# A helical minibinder for glycine cleavage system H protein

The target was a crustacean glycine cleavage system H protein, the lipoyl-bearing carrier used in glycine breakdown.

Target sequence: MTHNLVCVRRIFASIIQTKSLGRLQEQRRSFTASSFLAARLFTPKHEWVDIDGKIGTVGISDHAQQSLGDIVYCQLPNAGQELSQSGECGALESVKAASEVYSPVSGKVIEKNSACEDSPGLINTSCYGEGWLFKIELAKPEETKELMSEEKYLEFLATQE

Starting design: DEELELVEAKIIKFIKRIKKAAKKLAKSGSSKGKKDDKKDIKKLMKTLRRLIRIYLELLLKQQ

A model of the two together, with the target as the first chain:
């Protein structure tokens, strides 16, 4: 399904969603910004990070939430916790599966998304938007060079089918 | 059948986690520690209730 229209539409929907979540439209700077500038960086374990300055927002990919099914429980890192790149920092559980969450980058957790702990299904319905897991202040910005662009991640997924 | 068994196993697992969390709460010495432990138990209970609802809905579907 390398040329599947559904896959192409999900890429566009992700870009549009990122752009509509960009509350910066009022801050007058989207005239040169395209949706790819707000692009997420991905890990092979299906986490993403969206970096804005020194702060990264972390979540799981649409592929990951589909594989888990309906999520009924999540454990997220607490504010102040220091994480290492690829370090286990949380867990997601559905009826049929459990998956660890690994941090894409090293840093200190600023905030966890309590909405996901209250209603874990938010991760299923809005994994790239409201279903983010935690925010982290990057300690090592150079680590982002090791992460995949969204395009590379989609190529990675296609080779696994 | 297999779905019911998976949900039952998950329910049992969360009951065990709640029991462990309750023991932790009983040992907690500070008011902040007790507050955090109570939040943990509330979160586990919410998931348990969710799993029980799923289990009952599966049973009703078999009618």
């Amino acid at each position: 399904m390398t040329h599947n229209l559904v896959c192409v539409r999900r890429i566009f929907a992700s870009i549009i969603q990122t752009k509509s979540l960009g509350r910066l439209q009022e801050q007058r700077r989207s005239f040169t910004a395209s949706s790819f500038l707000a692009a997420r960086l991905f890990t092979p374990k299906h986490e993403w990070v969206d970096i804005d300055g020194k702060i990264g927002t972390v979540g799981i990919s649409d592929h990951a939430q589909q594989s888990l099914g309906d999520i009924v429980y999540c454990q997220l890192p607490n504010a102040g916790q220091e994480l290492s790149q690829s370090g286990e920092c949380g867990a997601l559980e559905s009826v049929k599966a459990a998956s660890e969450v690994y941090s894409p980058v090293s840093g200190k957790v600023i905030e966890k998304n309590s909405a996901c702990e209250d209603s874990p299904g938010l991760i299923n319905t809005s994994c790239y938007g409201e279903g983010w897991l935690f925010k982290i202040e990057l300690a090592k910005p150079e680590e982002t060079k090791e992460l995949m662009s969204e395009e590379k991640y989609l190529e990675f997924l296609a080779t696994q089918e | 059948d297999e779905e019911l068994e998976l949900v039952e196993a998950k329910i049992i697992k969360f009951i065990k986690r709640i029991k462990k969390a309750a023991k932790k709460l009983a040992k907690s010495g500070s008011s902040k520690g007790k507050k955090d432990d109570k939040k943990d138990i509330k979160k586990l209970m919410k998931t348990l209730r969710r799993l029980i609802r799923i289990y009952l809905e599966l049973l009703l579907k078999q009618q």

All structures and outcomes described here were computed rather than measured, by predicting each complex and assessing its interface.

The 63-residue binder laid two helices against the target; every residue numbered above 63 here is the target's. On helix 1, Lys10 and Arg17 formed salt bridges with target Glu93. Lys10 also hydrogen-bonded to the backbone of Ser94 and joined Val7 against Val95, in a target loop, while Phe14 rested on Tyr73 and Glu93.

Helix 2 covered the target strand carrying Val72 and Tyr73. Binder Lys43, Leu44 and Thr47 met the tyrosine, while Thr47, Arg50 and Leu51 met the valine, with Thr47 and Arg50 hydrogen-bonding to its backbone. Lys43 also bonded to the backbone of Cys74 and paired with Glu117.

## 1. Lys43Met and Ile54Phe

With Lys43Met and Ile54Phe, the variant ranked worse than the starting design. Methionine still touched target Glu117 but gave up lysine's salt bridge, its Cys74 hydrogen bond and its Tyr73 contact. Phe54 settled against Val95, which isoleucine had only grazed, and binder Lys13 gained a salt bridge to Glu93. Either edit could have caused the decline.

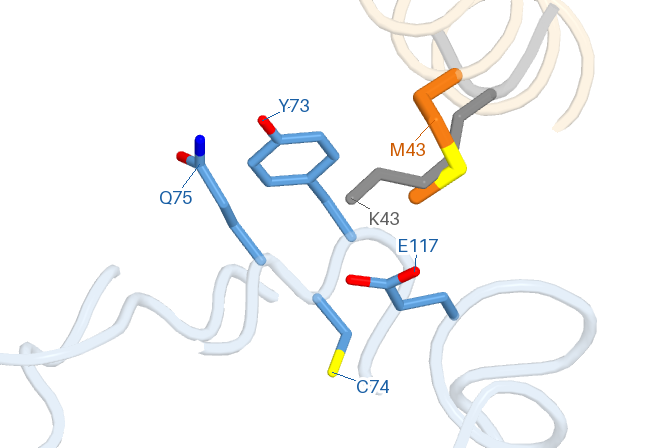
Lys43Met beside target Tyr73, Cys74 and Glu117, with the old side chain gray, the new one orange and target residues blue. These views use one predicted model apiece and draw its polar contacts as dashes; a bond that most other predictions lack is treated as absent in the text.

## 2. Arg17Leu, Leu44Ala and Leu51Met

Arg17Leu, Leu44Ala and Leu51Met together underperformed badly in silico. The binder could not be placed reliably, so only the old contacts offered clues. Leucine could not replace the charge that Arg17 presented to target Glu93, alanine offered Tyr73 less surface, and methionine put a more flexible chain beside Val72.

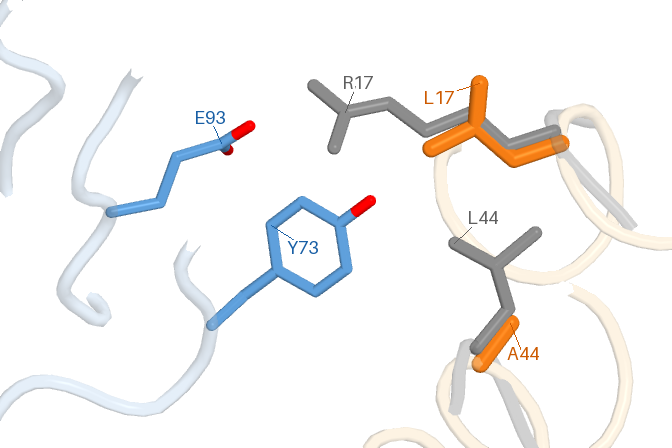
Arg17Leu and Leu44Ala near target Tyr73 and Glu93, overlaid on the earlier pose.

## 3. Lys46Ala, Arg50Lys and Leu51Gln

The variant carrying Lys46Ala, Arg50Lys and Leu51Gln ranked far worse than the start, and its position on the target was uncertain. Binder Lys46 had only brushed Asp118. The likelier damage was at target Val72, where lysine offered fewer hydrogen-bond donors than arginine and polar glutamine replaced a hydrophobic partner.

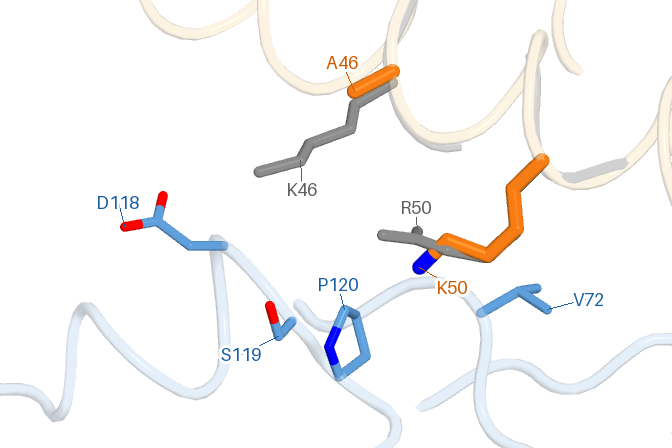
Arg50Lys and Lys46Ala on the earlier pose, with target Val72, Asp118 and Pro120.

## 4. Lys43Tyr and Arg50Leu

Pairing Lys43Tyr with Arg50Leu also gave a much worse ranking, with no trustworthy model of the complex. Both original side chains had donated hydrogen bonds to the target backbone, at Cys74 and Val72 respectively. Leucine's side chain cannot do this, and a rigid tyrosine may have fitted poorly between target Tyr73 and Glu117.

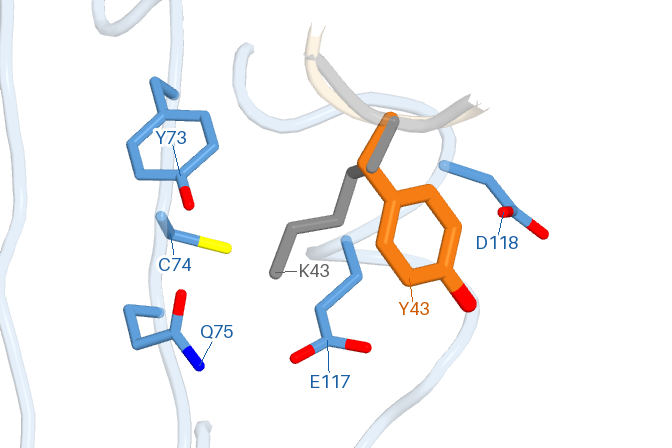
Lys43Tyr superimposed on the earlier pose, near target Tyr73, Cys74 and Glu117.

## 5. Lys13Glu and Ile54Phe

Lys13Glu with Ile54Phe underperformed the starting design in silico. Binder Lys13 had lacked a steady partner, but its replacement put a negative charge close to target Glu93, suggesting repulsion. Phe54 again reached Val95, and the ring's own effect could not be separated from that of the charge reversal.

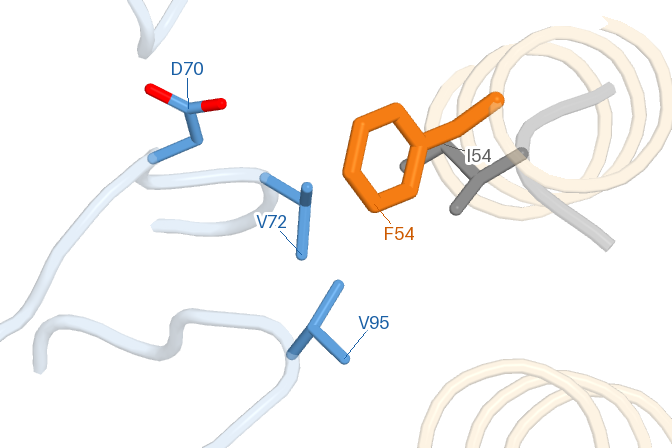
Ile54Phe with target Asp70, Val72 and Val95.

## 6. Arg17Thr and Leu44Ile

After Arg17Thr and Leu44Ile, the design ranked far worse and had no dependable placement. Threonine, short and neutral, could not reproduce the salt bridge to target Glu93. Isoleucine kept position 44 hydrophobic, but it branches closer to the backbone than leucine and may have met Tyr73 differently.

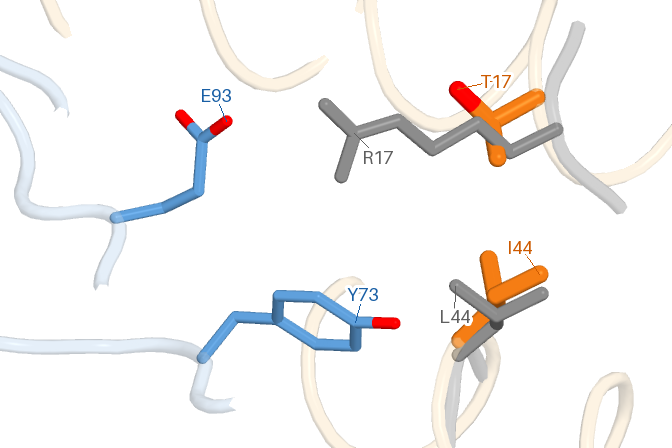
Arg17Thr and Leu44Ile beside target Tyr73 and Glu93.

## 7. Phe14Asn and Arg50His

Phe14Asn and Arg50His underperformed by a wide margin in silico, leaving the starting design as the current lead. The new contacts could not be established. Asparagine removed the broad ring that had covered target Tyr73 and Glu93, and histidine probably lacked arginine's reach to the Val72 backbone.

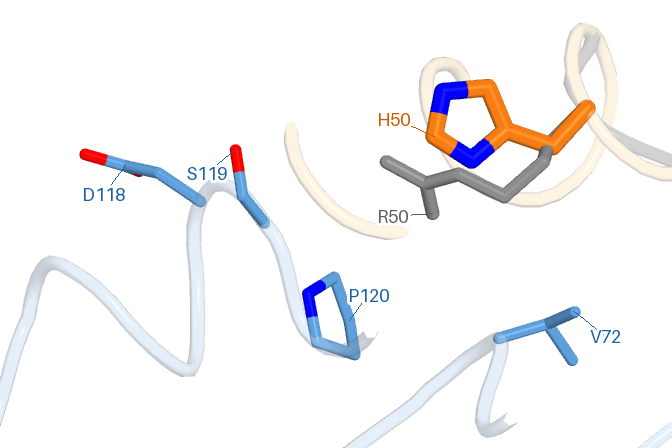
Arg50His laid onto the earlier pose, with target Val72, Asp118 and Pro120.

## 8. Lys43Met, Leu44Phe and Leu56Gly

The combination of Lys43Met, Leu44Phe and Leu56Gly outperformed the start in silico, and all three edits were carried forward. Met43 lay against target Tyr73 and Glu117 without lysine's polar bonds, Phe44 took over leucine's contact with Tyr73, and position 56 stayed out of the interface. Binder Lys13 gained a salt bridge to Glu93, while at Val72, Thr47 lost its hydrogen bond and Arg50 its packing.

Methionine and phenylalanine both suit an aromatic neighbor, so a better fit around Tyr73 was plausible, though no single edit could be credited.

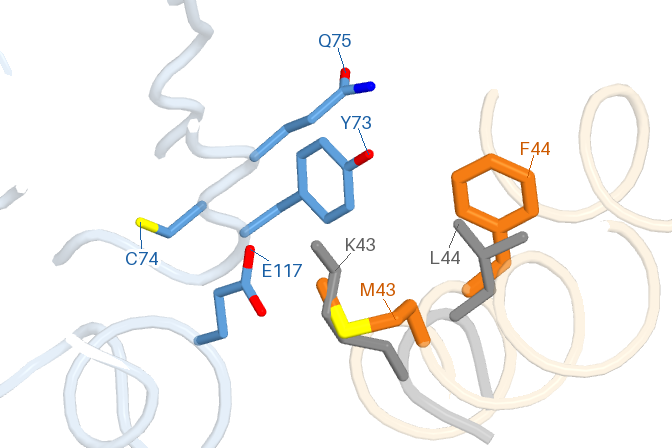
Lys43Met and Leu44Phe with target Tyr73, Cys74 and Glu117.

## 9. Leu6Val and Arg17Leu

Adding Leu6Val and Arg17Leu produced a variant that ranked far worse than the current lead, with no reliable orientation. In the lead, binder Leu6 leaned on target Lys96, which the shorter valine might have missed. As in variants 2 and 6, a steep fall accompanied the removal of Arg17, suggesting that its bridge to Glu93 mattered.

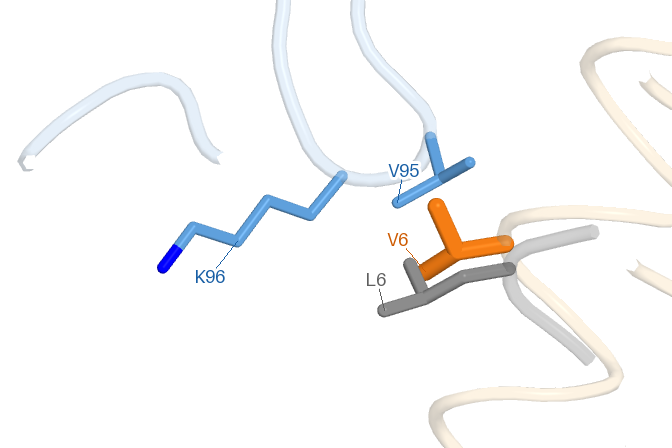
Leu6Val near target Val95 and Lys96.

## 10. Phe14Leu and Ile54Thr

Phe14Leu plus Ile54Thr greatly underperformed the current lead in silico, and the arrangement of the complex was unresolved. Binder Ile54 had only skimmed target Val72 and Val95, so suspicion fell more on position 14. Leucine is hydrophobic too, but it lacks the flat ring that had rested on Tyr73 and Glu93.

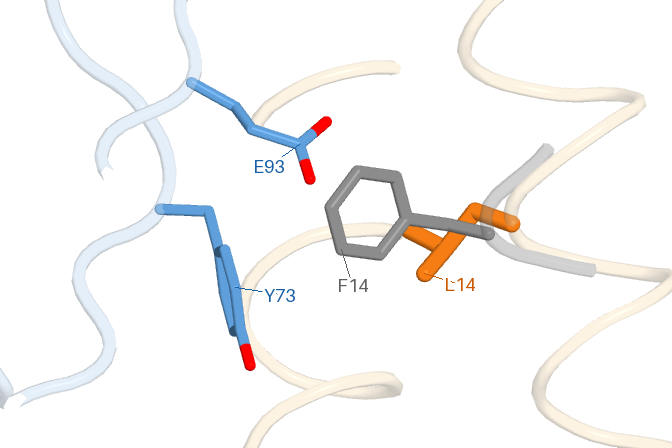
Phe14Leu overlaid on the earlier pose, beside target Tyr73 and Glu93.

## 11. Lys10Asn, Phe14Thr and Arg50Met

With Lys10Asn, Phe14Thr and Arg50Met, the ranking was far worse, and no convincing pose emerged. Helix 1 lost a positive charge facing target Glu93 and the ring over Tyr73. On helix 2, the lead's Arg50 had touched Pro120 and hydrogen-bonded to the backbones of Val72 and Asp118, bonds that methionine could not supply. Any of these losses might have sufficed.

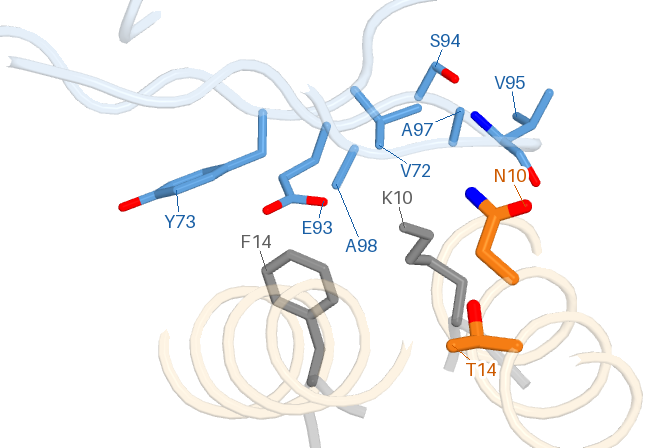
Lys10Asn and Phe14Thr with target Tyr73, Glu93, Ser94 and Val95.

## 12. Leu6Tyr, Lys10Arg and Phe44Arg

Leu6Tyr, Lys10Arg and Phe44Arg ranked far below the current lead, and the model was too uncertain to assign contacts. Arginine preserved the charge at position 10, but its broader tip may not have fitted beside target Glu93 and Ser94. The other edits put a charge where Tyr73 had an aromatic partner and enlarged the side chain facing Lys96.

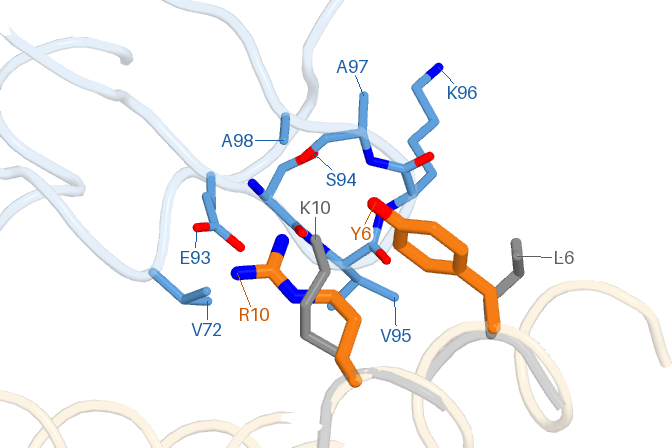
Lys10Arg and Leu6Tyr on the earlier pose, near target Glu93, Ser94, Val95 and Lys96.

## 13. Lys42Arg and Lys46Glu

The variant with Lys42Arg and Lys46Glu ranked better and became the current lead. Neither new side chain held a steady target contact, and the salt bridge that Lys46 had made to Asp118 in the previous lead disappeared. The gains lay elsewhere: binder Lys39 paired with target Glu117, while Thr47 recovered its hydrogen bond and Arg50 its packing at Val72.

Trimming positive charge from this lysine-rich stretch may have let helix 2 settle differently, although the contacts did not reveal how.

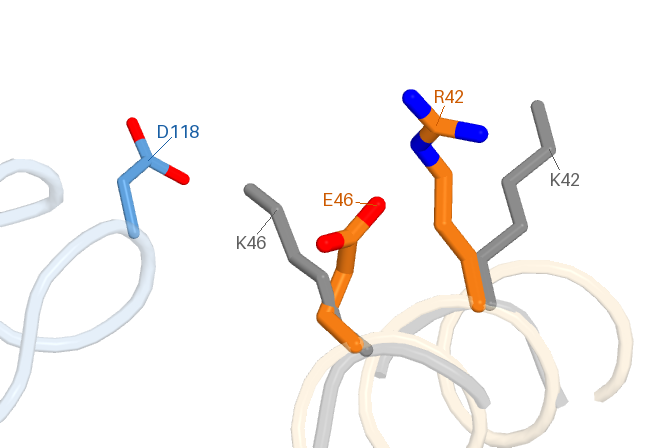
Lys46Glu and Lys42Arg with target Asp118.

## 14. Lys13Glu, Ile54Phe and Leu60Arg

Lys13Glu, Ile54Phe and Leu60Arg sharply underperformed the new lead in silico. Reversing the charge at position 13 removed a salt bridge to target Glu93, and packing was also lost between binder Lys10 and Val95 and between Phe14 and Glu93. Phe54 touched Val72 as well as Val95, the lead isoleucine's partner, while position 60 remained free of the target. The losses along helix 1 probably outweighed any added contact.

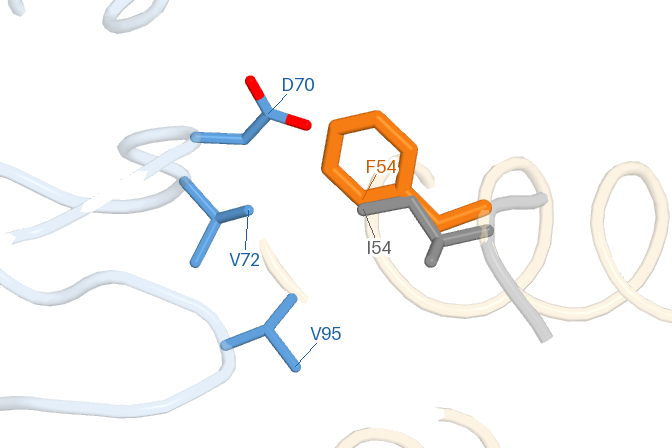
Ile54Phe beside target Asp70, Val72 and Val95.

## 15. Glu46Asn and Ile54Phe

Combining Glu46Asn with Ile54Phe gave a worse ranking than the current lead. Position 46 had no lasting target partner in either form, and Phe54 simply inherited isoleucine's contact with Val95. Binder Arg50, one helical turn from each edit, stopped packing against Val72, so either change might have disturbed it.

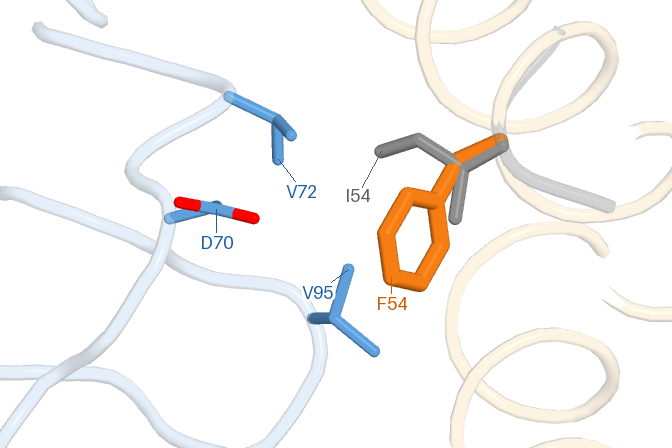
Ile54Phe near target Asp70, Val72 and Val95.

## 16. Asp1Asn, Lys16Gln and Gln62Ala

Asp1Asn, Lys16Gln and Gln62Ala left the ranking essentially unchanged and were not kept. These binder positions lay at the amino terminus, on helix 1 and near the end of helix 2. None engaged the target steadily before or after, which probably explained their tolerance of change.

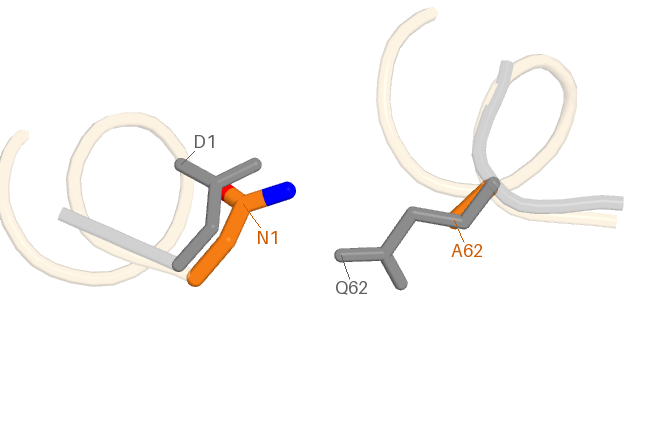
Asp1Asn and Gln62Ala, with no target residue near enough to draw.

## 17. Lys19Ile, Lys39Asn and Ile54Phe

A variant bearing Lys19Ile, Lys39Asn and Ile54Phe underperformed the current lead in silico. Asn39 removed a positive charge near target Lys112 but also surrendered the salt bridge to Glu117, possibly a poor trade. Position 19 stayed outside the interface, Phe54 kept the Val95 contact, and binder Leu6 came away from Lys96.

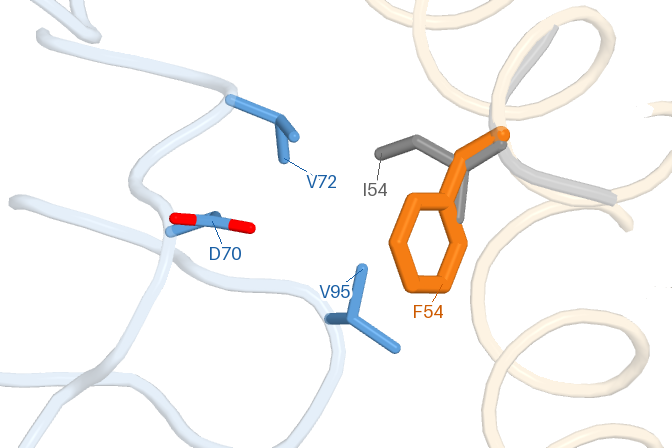
Ile54Phe alongside target Asp70, Val72 and Val95.

## 18. Phe44Trp and Arg50Lys

Phe44Trp and Arg50Lys ranked far worse than the current lead. Trp44 stayed against target Tyr73 and added a hydrogen bond to it, and binder Lys10 gained one to the Ala97 backbone. Lys50, however, kept only the Asp118 backbone bond, losing Val72 and Pro120. Along helix 2, Lys39 lost its salt bridge, Thr47 its hydrogen bond and Ile54 its Val95 contact.

Arginine's branched tip can span two backbone sites, which lysine apparently could not, though the bulky tryptophan may also have displaced the helix.

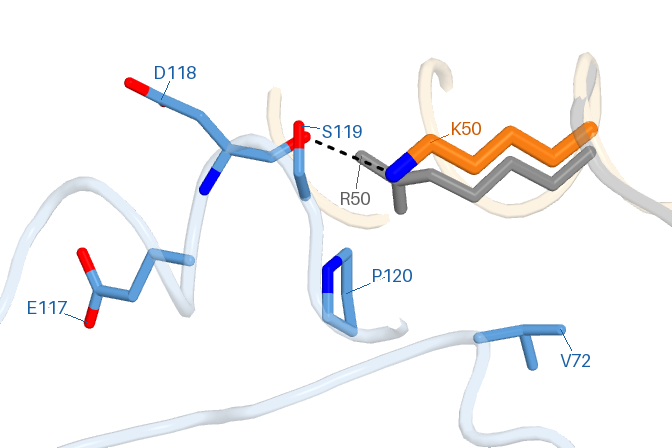
Arg50Lys with target Val72, Asp118 and Pro120.

## 19. Leu6Ile and Lys10Ile

With Leu6Ile and Lys10Ile, the binder underperformed heavily in silico and could not be positioned with confidence. Isoleucine at position 10 could provide neither the salt bridge to target Glu93 nor the hydrogen bond to Ser94. That seemed a likelier cause than the subtler change of shape facing Lys96.

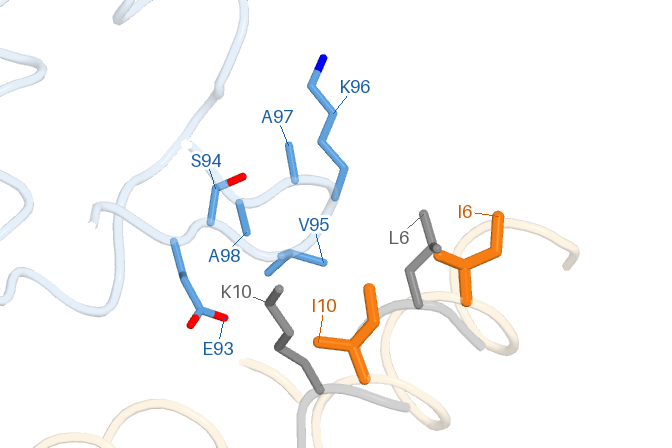
Lys10Ile and Leu6Ile superimposed on the earlier pose, with target Glu93, Ser94, Val95 and Lys96.

## The final design and what the target wants

Variant 13 was the best overall, ranking far better than the start with a confidently predicted interface. It carried Lys43Met, Leu44Phe and Leu56Gly from variant 8, plus Lys42Arg and Lys46Glu.

Final design: DEELELVEAKIIKFIKRIKKAAKKLAKSGSSKGKKDDKKDIRMFMETLRRLIRIYGELLLKQQ

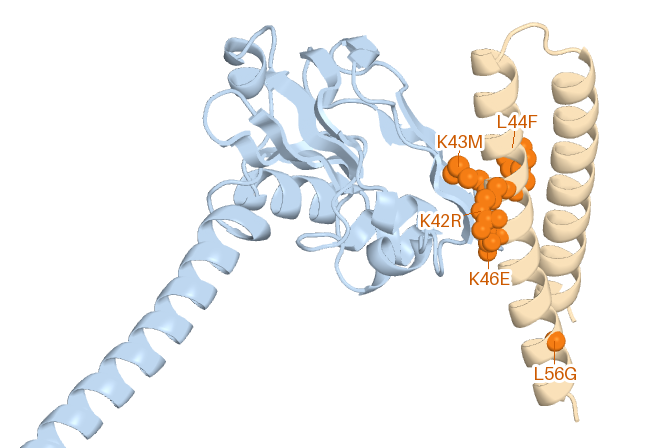
The final complex, with the target pale blue, the binder pale orange and side chains that differ from the start as orange spheres.

Because edits always came in groups, the preferences of individual positions remain inferences. On helix 1, the predictions favor positive charges around target Glu93, supplied by Lys10, Lys13 and Arg17. They also favor an aromatic Phe14 over Tyr73, with hydrophobic Leu6 and Val7 against the loop at Lys96 and Val95.

On helix 2, they favor nonpolar Met43 and Phe44 around target Tyr73, Thr47 hydrogen-bonding to Val72, and an arginine at 50 linking the Val72 and Asp118 backbones. Aliphatic Leu51 and Ile54 cover Val72 and Val95, and Lys39 pairs with Glu117, while salt bridges from positions 43 and 46 appear dispensable.

The predictions argue against removing or reversing the charges facing Glu93, shrinking Phe14 or replacing Arg50, even with lysine. They also disfavor phenylalanine at 54: it reached Val95, yet every variant containing it ranked worse.